Editing a nanobody against a helix-turn-helix protein

The target is a helix-turn-helix type 11 domain-containing protein from Marinilactibacillus, and the binder is a nanobody.

Target sequence: MSSKKDREQKLLLFLSKKQSYMTSEELSSQLEISRKTVYRIIKDINEAFPKGDLILSEKGRVKILY
Starting nanobody sequence: QVQLVESGGGLVQPRGSLRLSCAASGFTSDTYGMSWYRQAPGKEREMVSTIIIAINRINYSDSVKGRFTISRDNAKNTVYLHMNSLKPEDTAVYYCNAALRGGSPWGQGTQVTVSS

A model of the two together, with the target as the first chain:
Amino acid sequence: MSSKKDREQKLLLFLSKKQSYMTSEELSSQLEISRKTVYRIIKDINEAFPKGDLILSEKGRVKILY
Amino acid sequence: QVQLVESGGGLVQPRGSLRLSCAASGFTSDTYGMSWYRQAPGKEREMVSTIIIAINRINYSDSVKGRFTISRDNAKNTVYLHMNSLKPEDTAVYYCNAALRGGSPWGQGTQVTVSS
Repeated sequence: MSSKKDREQKLLLFLSKKQSYMTSEELSSQLEISRKTVYRIIKDINEAFPKGDLILSEKGRVKILY
Repeated sequence: QVQLVESGGGLVQPRGSLRLSCAASGFTSDTYGMSWYRQAPGKEREMVSTIIIAINRINYSDSVKGRFTISRDNAKNTVYLHMNSLKPEDTAVYYCNAALRGGSPWGQGTQVTVSS
């Protein structure tokens, strides 16, 4: 099973390859984890940034804001 | 404990240049990114530039694109902001920020003043 740090890096890499949003279902499938775990990882990453806004979530889709 | 110290601010004429430095100590392997923010009097602190380390991605605010360059020296654990073509609107306190698991510490800030 992948470590949490390994999953965070993989999630960021998948998002960085897209110019547009990805669905949480796509990330769940690619990372082989639940959608609940996808959102938890996103929350943990965002909490490291001053405005909590590295990864935007809209209508079940996500992307890196900057 | 991570500590960030900015330097390189000062008074400069319009169209001039400055290089800001952010020396970081106490870093852990949990660093997601490094950023420069700025705050002018009466305004909110705003992002100027960010390095997302895990994916080696650099972003700039629209107001500074083409004029500012962020870089990082891993050997010195230092982040730089190279500021060119400075304008009076760039006058602000500039802050370094580290995006860490569990927090995002700030430096003390360094004043940049672009005189008329």

Every effect reported here rests on how a structure prediction model rates the interface, so structures and outcomes alike are computed, not measured. Residues are numbered sequentially along each chain as shown. The starting nanobody serves as the first reference.

The first variant carries two edits, R57H in CDR2 and R101L in CDR3. It is predicted to weaken binding greatly, so the reference stays as it is. In the reference, the side chain of the binder's Arg57 hydrogen-bonds to the backbone of the target's Tyr66, while the binder's Arg101 forms a salt bridge with the target's Glu8, despite sitting close to the like-charged Lys4. The model finds no placement of the variant it can trust, so the new contacts cannot be read. Leucine has no charge to offer Glu8, which probably matters, but the two edits came together and neither can be blamed alone.

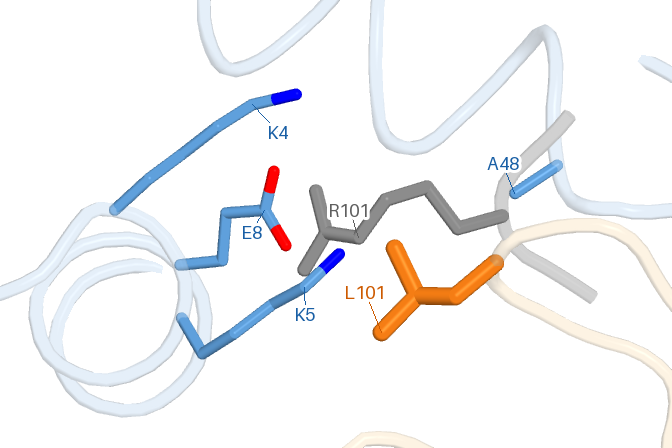
Close-up of R101L, with the old side chain in gray, the new one in orange and the target's Lys4, Lys5, Glu8 and Ala48 in blue. These views use one predicted model apiece and draw its polar contacts as dashes; the text goes by what most predictions agree on, which may be fewer bonds.

The next variant pairs Y32D in CDR1 with S104G in CDR3. Binding is again predicted to weaken greatly, and neither edit is kept. The binder's Tyr32 hydrogen-bonds to the target's Glu8 and lies against Glu8, Ile45, Ala48 and Phe49; the binder's Ser104 rests on the target's Pro50. With both changed, the model no longer commits to a binding pose. Aspartate gives up the aromatic ring and brings a negative charge towards Glu8, a likely source of trouble, though the share due to S104G is unknown.

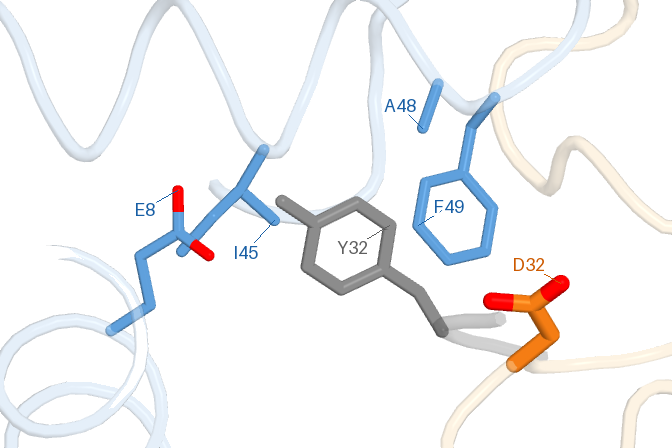
Close-up of Y32D, with the variant laid onto the earlier design's pose, near the target's Glu8, Ile45, Ala48 and Phe49.

T50Y is a single edit in CDR2. This variant, too, is predicted to weaken binding greatly, and the reference holds. The binder's Thr50 is a small residue in contact with the target's Tyr66. Tyrosine might seem a natural partner for another aromatic ring, yet the predicted complex loses its confident arrangement. The larger side chain may simply not fit where threonine does.

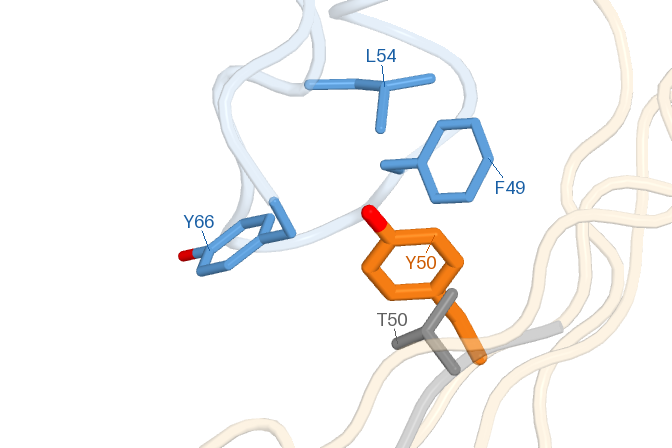
Close-up of T50Y, with the target's Phe49, Leu54 and Tyr66.

A54M, also in CDR2, replaces a small side chain with a long, flexible, nonpolar one. It is predicted to strengthen binding, and the edit is carried forward into a new reference. The binder's Ala54 comes only marginally near the target's Gln9, Leu12 and Leu13. Met54 lies against Glu8, Gln9 and Leu12, and its backbone hydrogen-bonds to Gln9. Elsewhere in the binder, Met47 now meets the target's Tyr66 and Arg57 gains a hydrogen bond to Ser16, while Ile55 gives up its contact with Ser16. The likely benefit is the extra nonpolar surface that methionine lays on the target's helix.

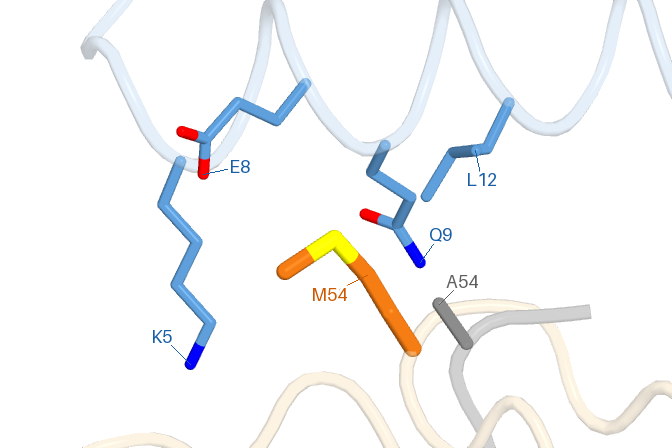
Close-up of A54M, with the target's Lys5, Glu8, Gln9 and Leu12.

With Met54 in place, the next variant combines R57N in CDR2 with L100K in CDR3. It is predicted to weaken binding greatly and is set aside. In the reference, the side chain of the binder's Arg57 hydrogen-bonds to the target's Ser16 and to the backbone of Ser16 and Tyr66. Asn57 is left with only a glancing approach to Ser16. The binder's residue 100 sits at the margin of the target's Ala48 both before and after, and Met54 loses its contact with Leu12. Asparagine's shorter side chain probably cannot reach what arginine reaches, although L100K may also contribute.

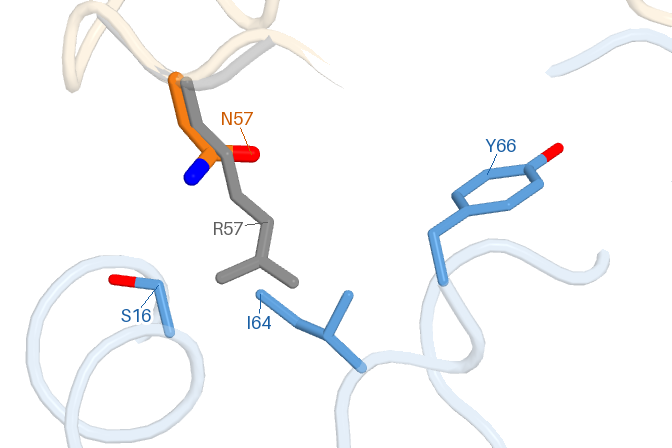
Close-up of R57N, with the target's Ser16, Ile64 and Tyr66.

R57N returns in another pairing, this time with A99Y in CDR3. The prediction is once more a large weakening of binding, and the reference is unchanged. The binder's Arg57 has the hydrogen bonds just described, and its Ala99 lies against the target's Ala48 and Phe49. No dependable pose emerges for the variant, so the fate of these contacts is unclear. Losing arginine's reach and crowding a small site with tyrosine are both plausible causes, and this variant cannot separate them.

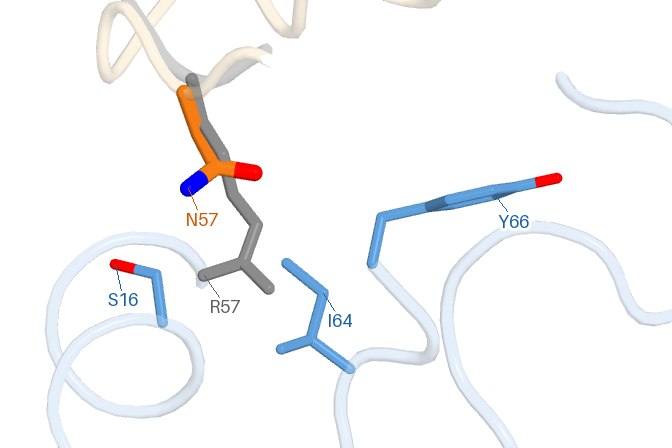
Close-up of R57N, shown beside the target residues Ser16, Ile64 and Tyr66.

A99L and S104T are both CDR3 edits that enlarge a small side chain. Together they are predicted to weaken binding greatly, and neither is kept. The binder's Ala99 sits against the target's Ala48 and Phe49, while Ser104 lightly approaches Ala48, Phe49 and Pro50. The model cannot place the altered loop with confidence. Added bulk in a close-fitting region is a reasonable suspicion, with the effect of each edit unresolved.

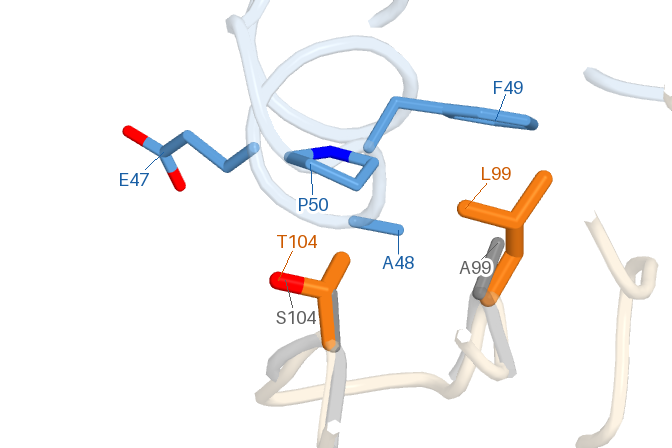
Close-up of A99L and S104T, with the variant laid onto the earlier design's pose, near the target's Glu47, Ala48, Phe49 and Pro50.

L100V trims one nonpolar CDR3 side chain to a slightly smaller one. Predicted binding stays about the same, so the reference is retained. Both the binder's Leu100 and its replacement Val100 only skirt the target's Ala48. Met54 picks up a contact with Lys5, and Arg57 one with Ile64, but these gains bring no predicted benefit. A residue with so little contact probably has little influence when the change is this mild.

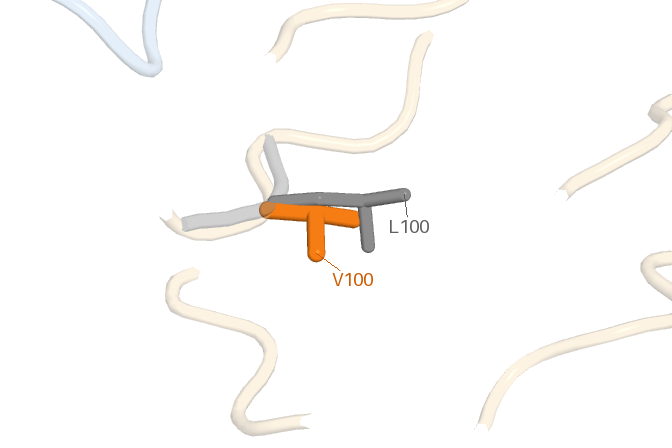
Close-up of L100V, where no target residue is close enough to be drawn.

I55V and R57K are neighboring edits in CDR2, and each keeps the general character of the residue it replaces. The pair is nevertheless predicted to weaken binding, and the reference remains. Val55 keeps the contacts that the binder's Ile55 makes with the target's Leu12 and Leu13. Lys57 stays positively charged and touches Ser16, but the hydrogen bonds of Arg57 to Ser16 and to the backbone of Ser16 and Tyr66 are gone. Met54 gains a contact with Lys5. This suggests that positive charge alone does not replace arginine's hydrogen bonding, though a contribution from I55V cannot be excluded.

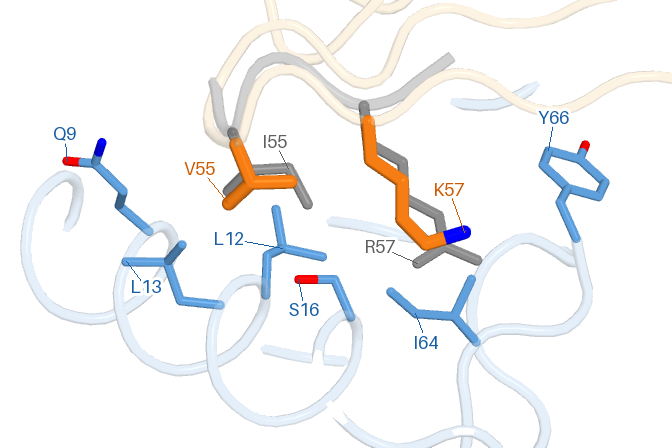
Close-up of I55V and R57K, with the target's Gln9, Leu12, Leu13, Ser16, Ile64 and Tyr66.

S104Y places a large aromatic side chain in CDR3, with no other edit. It is predicted to weaken binding greatly and is not adopted. The binder's Ser104 is small and lies at the edge of the target's Ala48, Phe49 and Pro50. With tyrosine there, the model offers no reliable pose. Because this edit stands alone, the effect belongs to it, and the most likely reason is size.

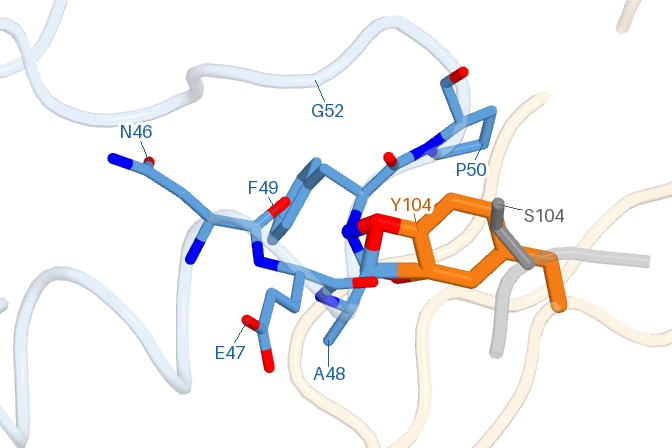
Close-up of S104Y, with the target's Asn46, Glu47, Ala48, Phe49, Pro50 and Gly52.

G33A in CDR1 and G103S in CDR3 each add a small side chain where glycine has none. Together they are predicted to strengthen binding, and both are carried forward alongside A54M. The binder's Gly33 has no steady contact with the target, whereas Ala33 rests against Phe49. Residue 103 is only marginally near Ala48, as glycine and as serine alike. Ile52 loses its contact with Leu54. The new nonpolar contact at position 33 may help, but the edits were not tested apart, so the gain belongs to the pair.

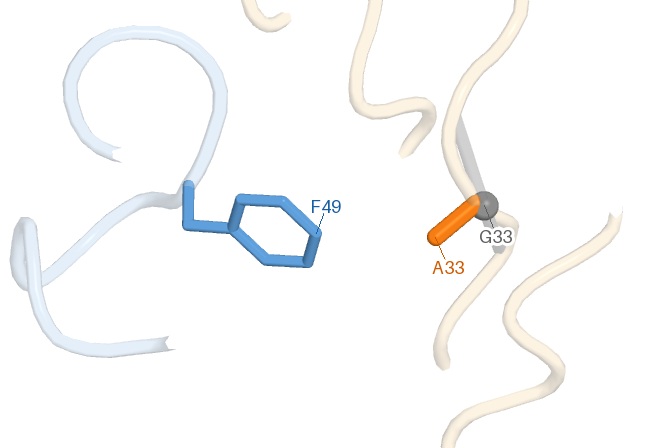
Close-up of G33A, with the target's Phe49.

Against this new reference, the next variant joins R57S in CDR2 with A99V in CDR3. It is predicted to weaken binding greatly, and the reference stands. The binder's Arg57 here hydrogen-bonds to the target's Ser16 and to the backbone of Tyr66, and Ala99 touches Ala48 and Phe49. The variant yields no pose firm enough to interpret. Serine is much shorter than arginine and uncharged, which may explain part of the loss; valine's added bulk may explain some as well.

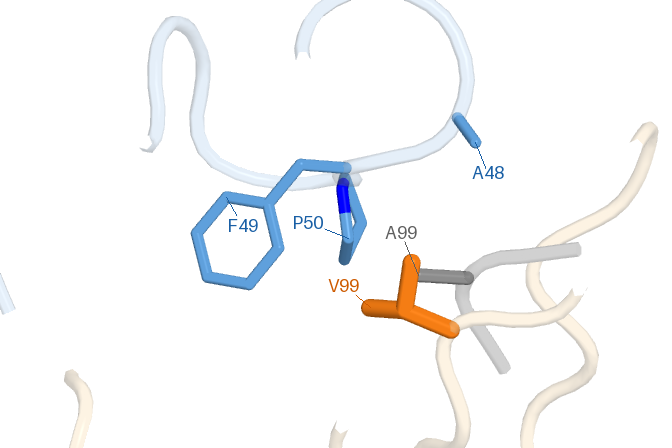
Close-up of A99V, with the target's Ala48, Phe49 and Pro50.

Y32T changes CDR1 alone. The predicted result is a large weakening of binding, and Tyr32 is kept. This binder residue hydrogen-bonds to the target's Glu8 and lies across Glu8, Ile45, Ala48 and Phe49. Once it is threonine, the model loses confidence in how the partners meet. Threonine retains a hydroxyl group but has no aromatic ring, so the hydroxyl by itself is probably not enough.

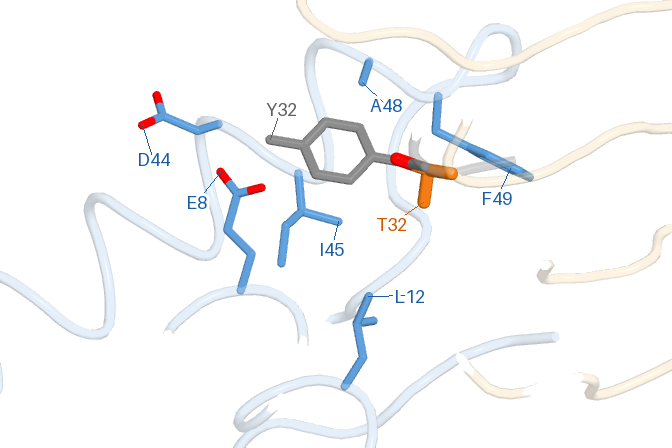
Close-up of Y32T, with the target's Glu8, Leu12, Asp44, Ile45, Ala48 and Phe49.

Y32V in CDR1 now appears with I52L in CDR2. This variant is predicted to weaken binding greatly, and the reference keeps both original residues. Val32 holds on to Phe49 but loses the hydrogen bond to Glu8 and the contacts with Glu8, Ile45 and Ala48. Leu52, by contrast, gains contacts with the target's Phe49 and Leu54, where the binder's Ile52 only grazes Leu54, Ile64 and Tyr66. Arg57 also loses its hydrogen bond to Ser16. The small aliphatic valine probably cannot cover the surface that tyrosine covers; the separate effect of I52L remains unknown.

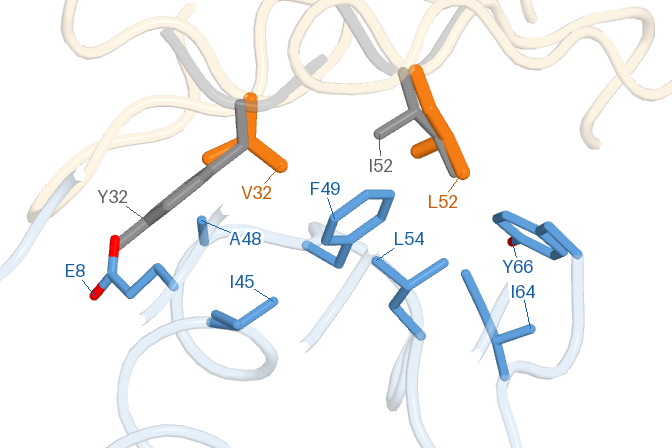
Close-up of Y32V and I52L, with the target's Glu8, Ile45, Ala48, Phe49, Leu54, Ile64 and Tyr66.

R101Q in CDR3 removes a positive charge but keeps a polar side chain. It is predicted to weaken binding, and the edit is dropped. The binder's Arg101 has a salt bridge with the target's Glu8 and a like charge, Lys4, close by. Gln101 has only a slight approach to Lys4. Ile52 gains a contact with Leu54, while Arg57 loses its hydrogen bond to Ser16. The lost attraction to Glu8 appears to outweigh any relief from the repulsion near Lys4.

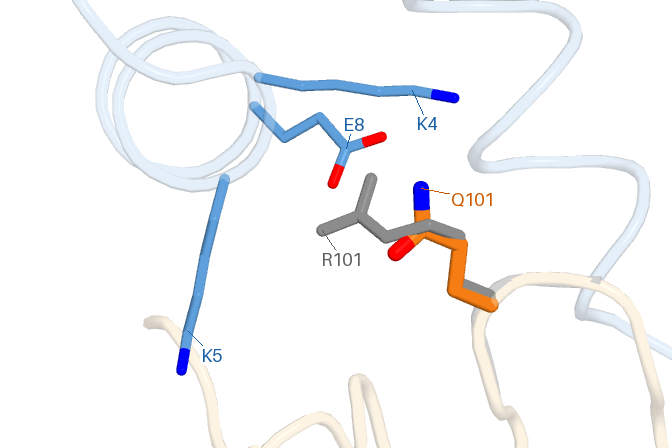
Close-up of R101Q, with the target's Lys4, Lys5 and Glu8.

N59S in CDR2 is paired with R101L in CDR3. Predicted binding weakens greatly, and the reference is left unchanged. The binder's Asn59 rests on the target's Tyr66, and Arg101 keeps its salt bridge with Glu8. No trustworthy pose is available to show what replaces them. Loss of the charge at position 101 is a likely contributor, but the cost of N59S cannot be told apart from it.

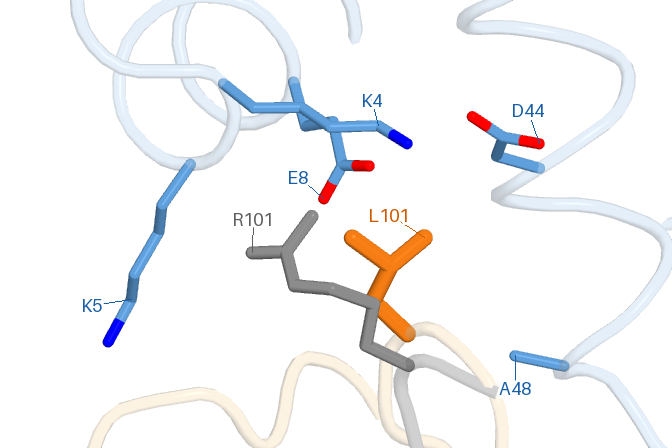
Close-up of R101L, with the target's Lys4, Lys5, Glu8, Asp44 and Ala48.

The best design overall is therefore the starting nanobody with A54M, G33A and G103S. Its binding is predicted to be much stronger than that of the start, though the model is only moderately confident in the interface.

Final nanobody sequence: QVQLVESGGGLVQPRGSLRLSCAASGFTSDTYAMSWYRQAPGKEREMVSTIIIMINRINYSDSVKGRFTISRDNAKNTVYLHMNSLKPEDTAVYYCNAALRGSSPWGQGTQVTVSS

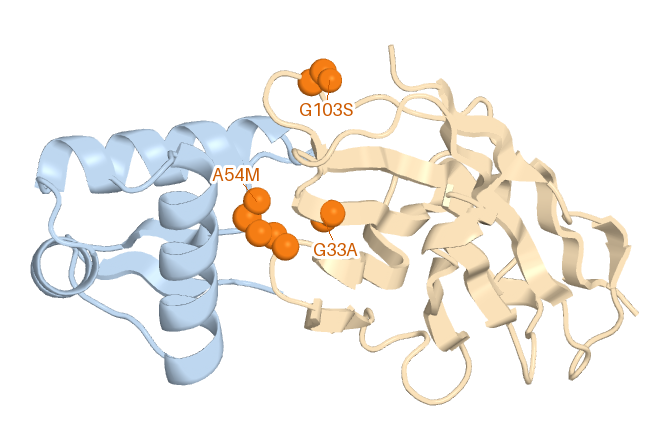
The whole final complex, with the target in pale blue, the binder in pale orange and the side chains that differ from the start as orange spheres.

For this target, the predictions favor a nanobody that covers the helix residues around Glu8, Gln9 and Leu12, together with the patch formed by Ile45, Ala48 and Phe49. Position 32 appears to need tyrosine: aspartate, threonine and valine all accompany large predicted losses, and threonine does so alone. Position 54 favors a long nonpolar side chain, with methionine the clear single-edit example. Position 101 favors a positive charge facing Glu8, since neutral glutamine is predicted to weaken binding by itself.

Arginine at position 57 is worth keeping for its hydrogen bonds to Ser16 and Tyr66. Histidine, asparagine, lysine and serine all appear in weaker variants, but always with a second edit, so this advice is less certain. Small residues seem best at positions 50 and 104, where tyrosine alone is predicted to be very costly; in the final model, the side chain of Ser104 also hydrogen-bonds to the backbone of Ala48. Alanine at 99 looks similarly sensible, although its larger replacements were never tested alone. Alanine at 33 and serine at 103 are favored as a pair, while position 100 tolerates valine in place of leucine. What to avoid, on these predictions, is bulk in the tight spots, loss of the ring at 32 and loss of the charge at 101.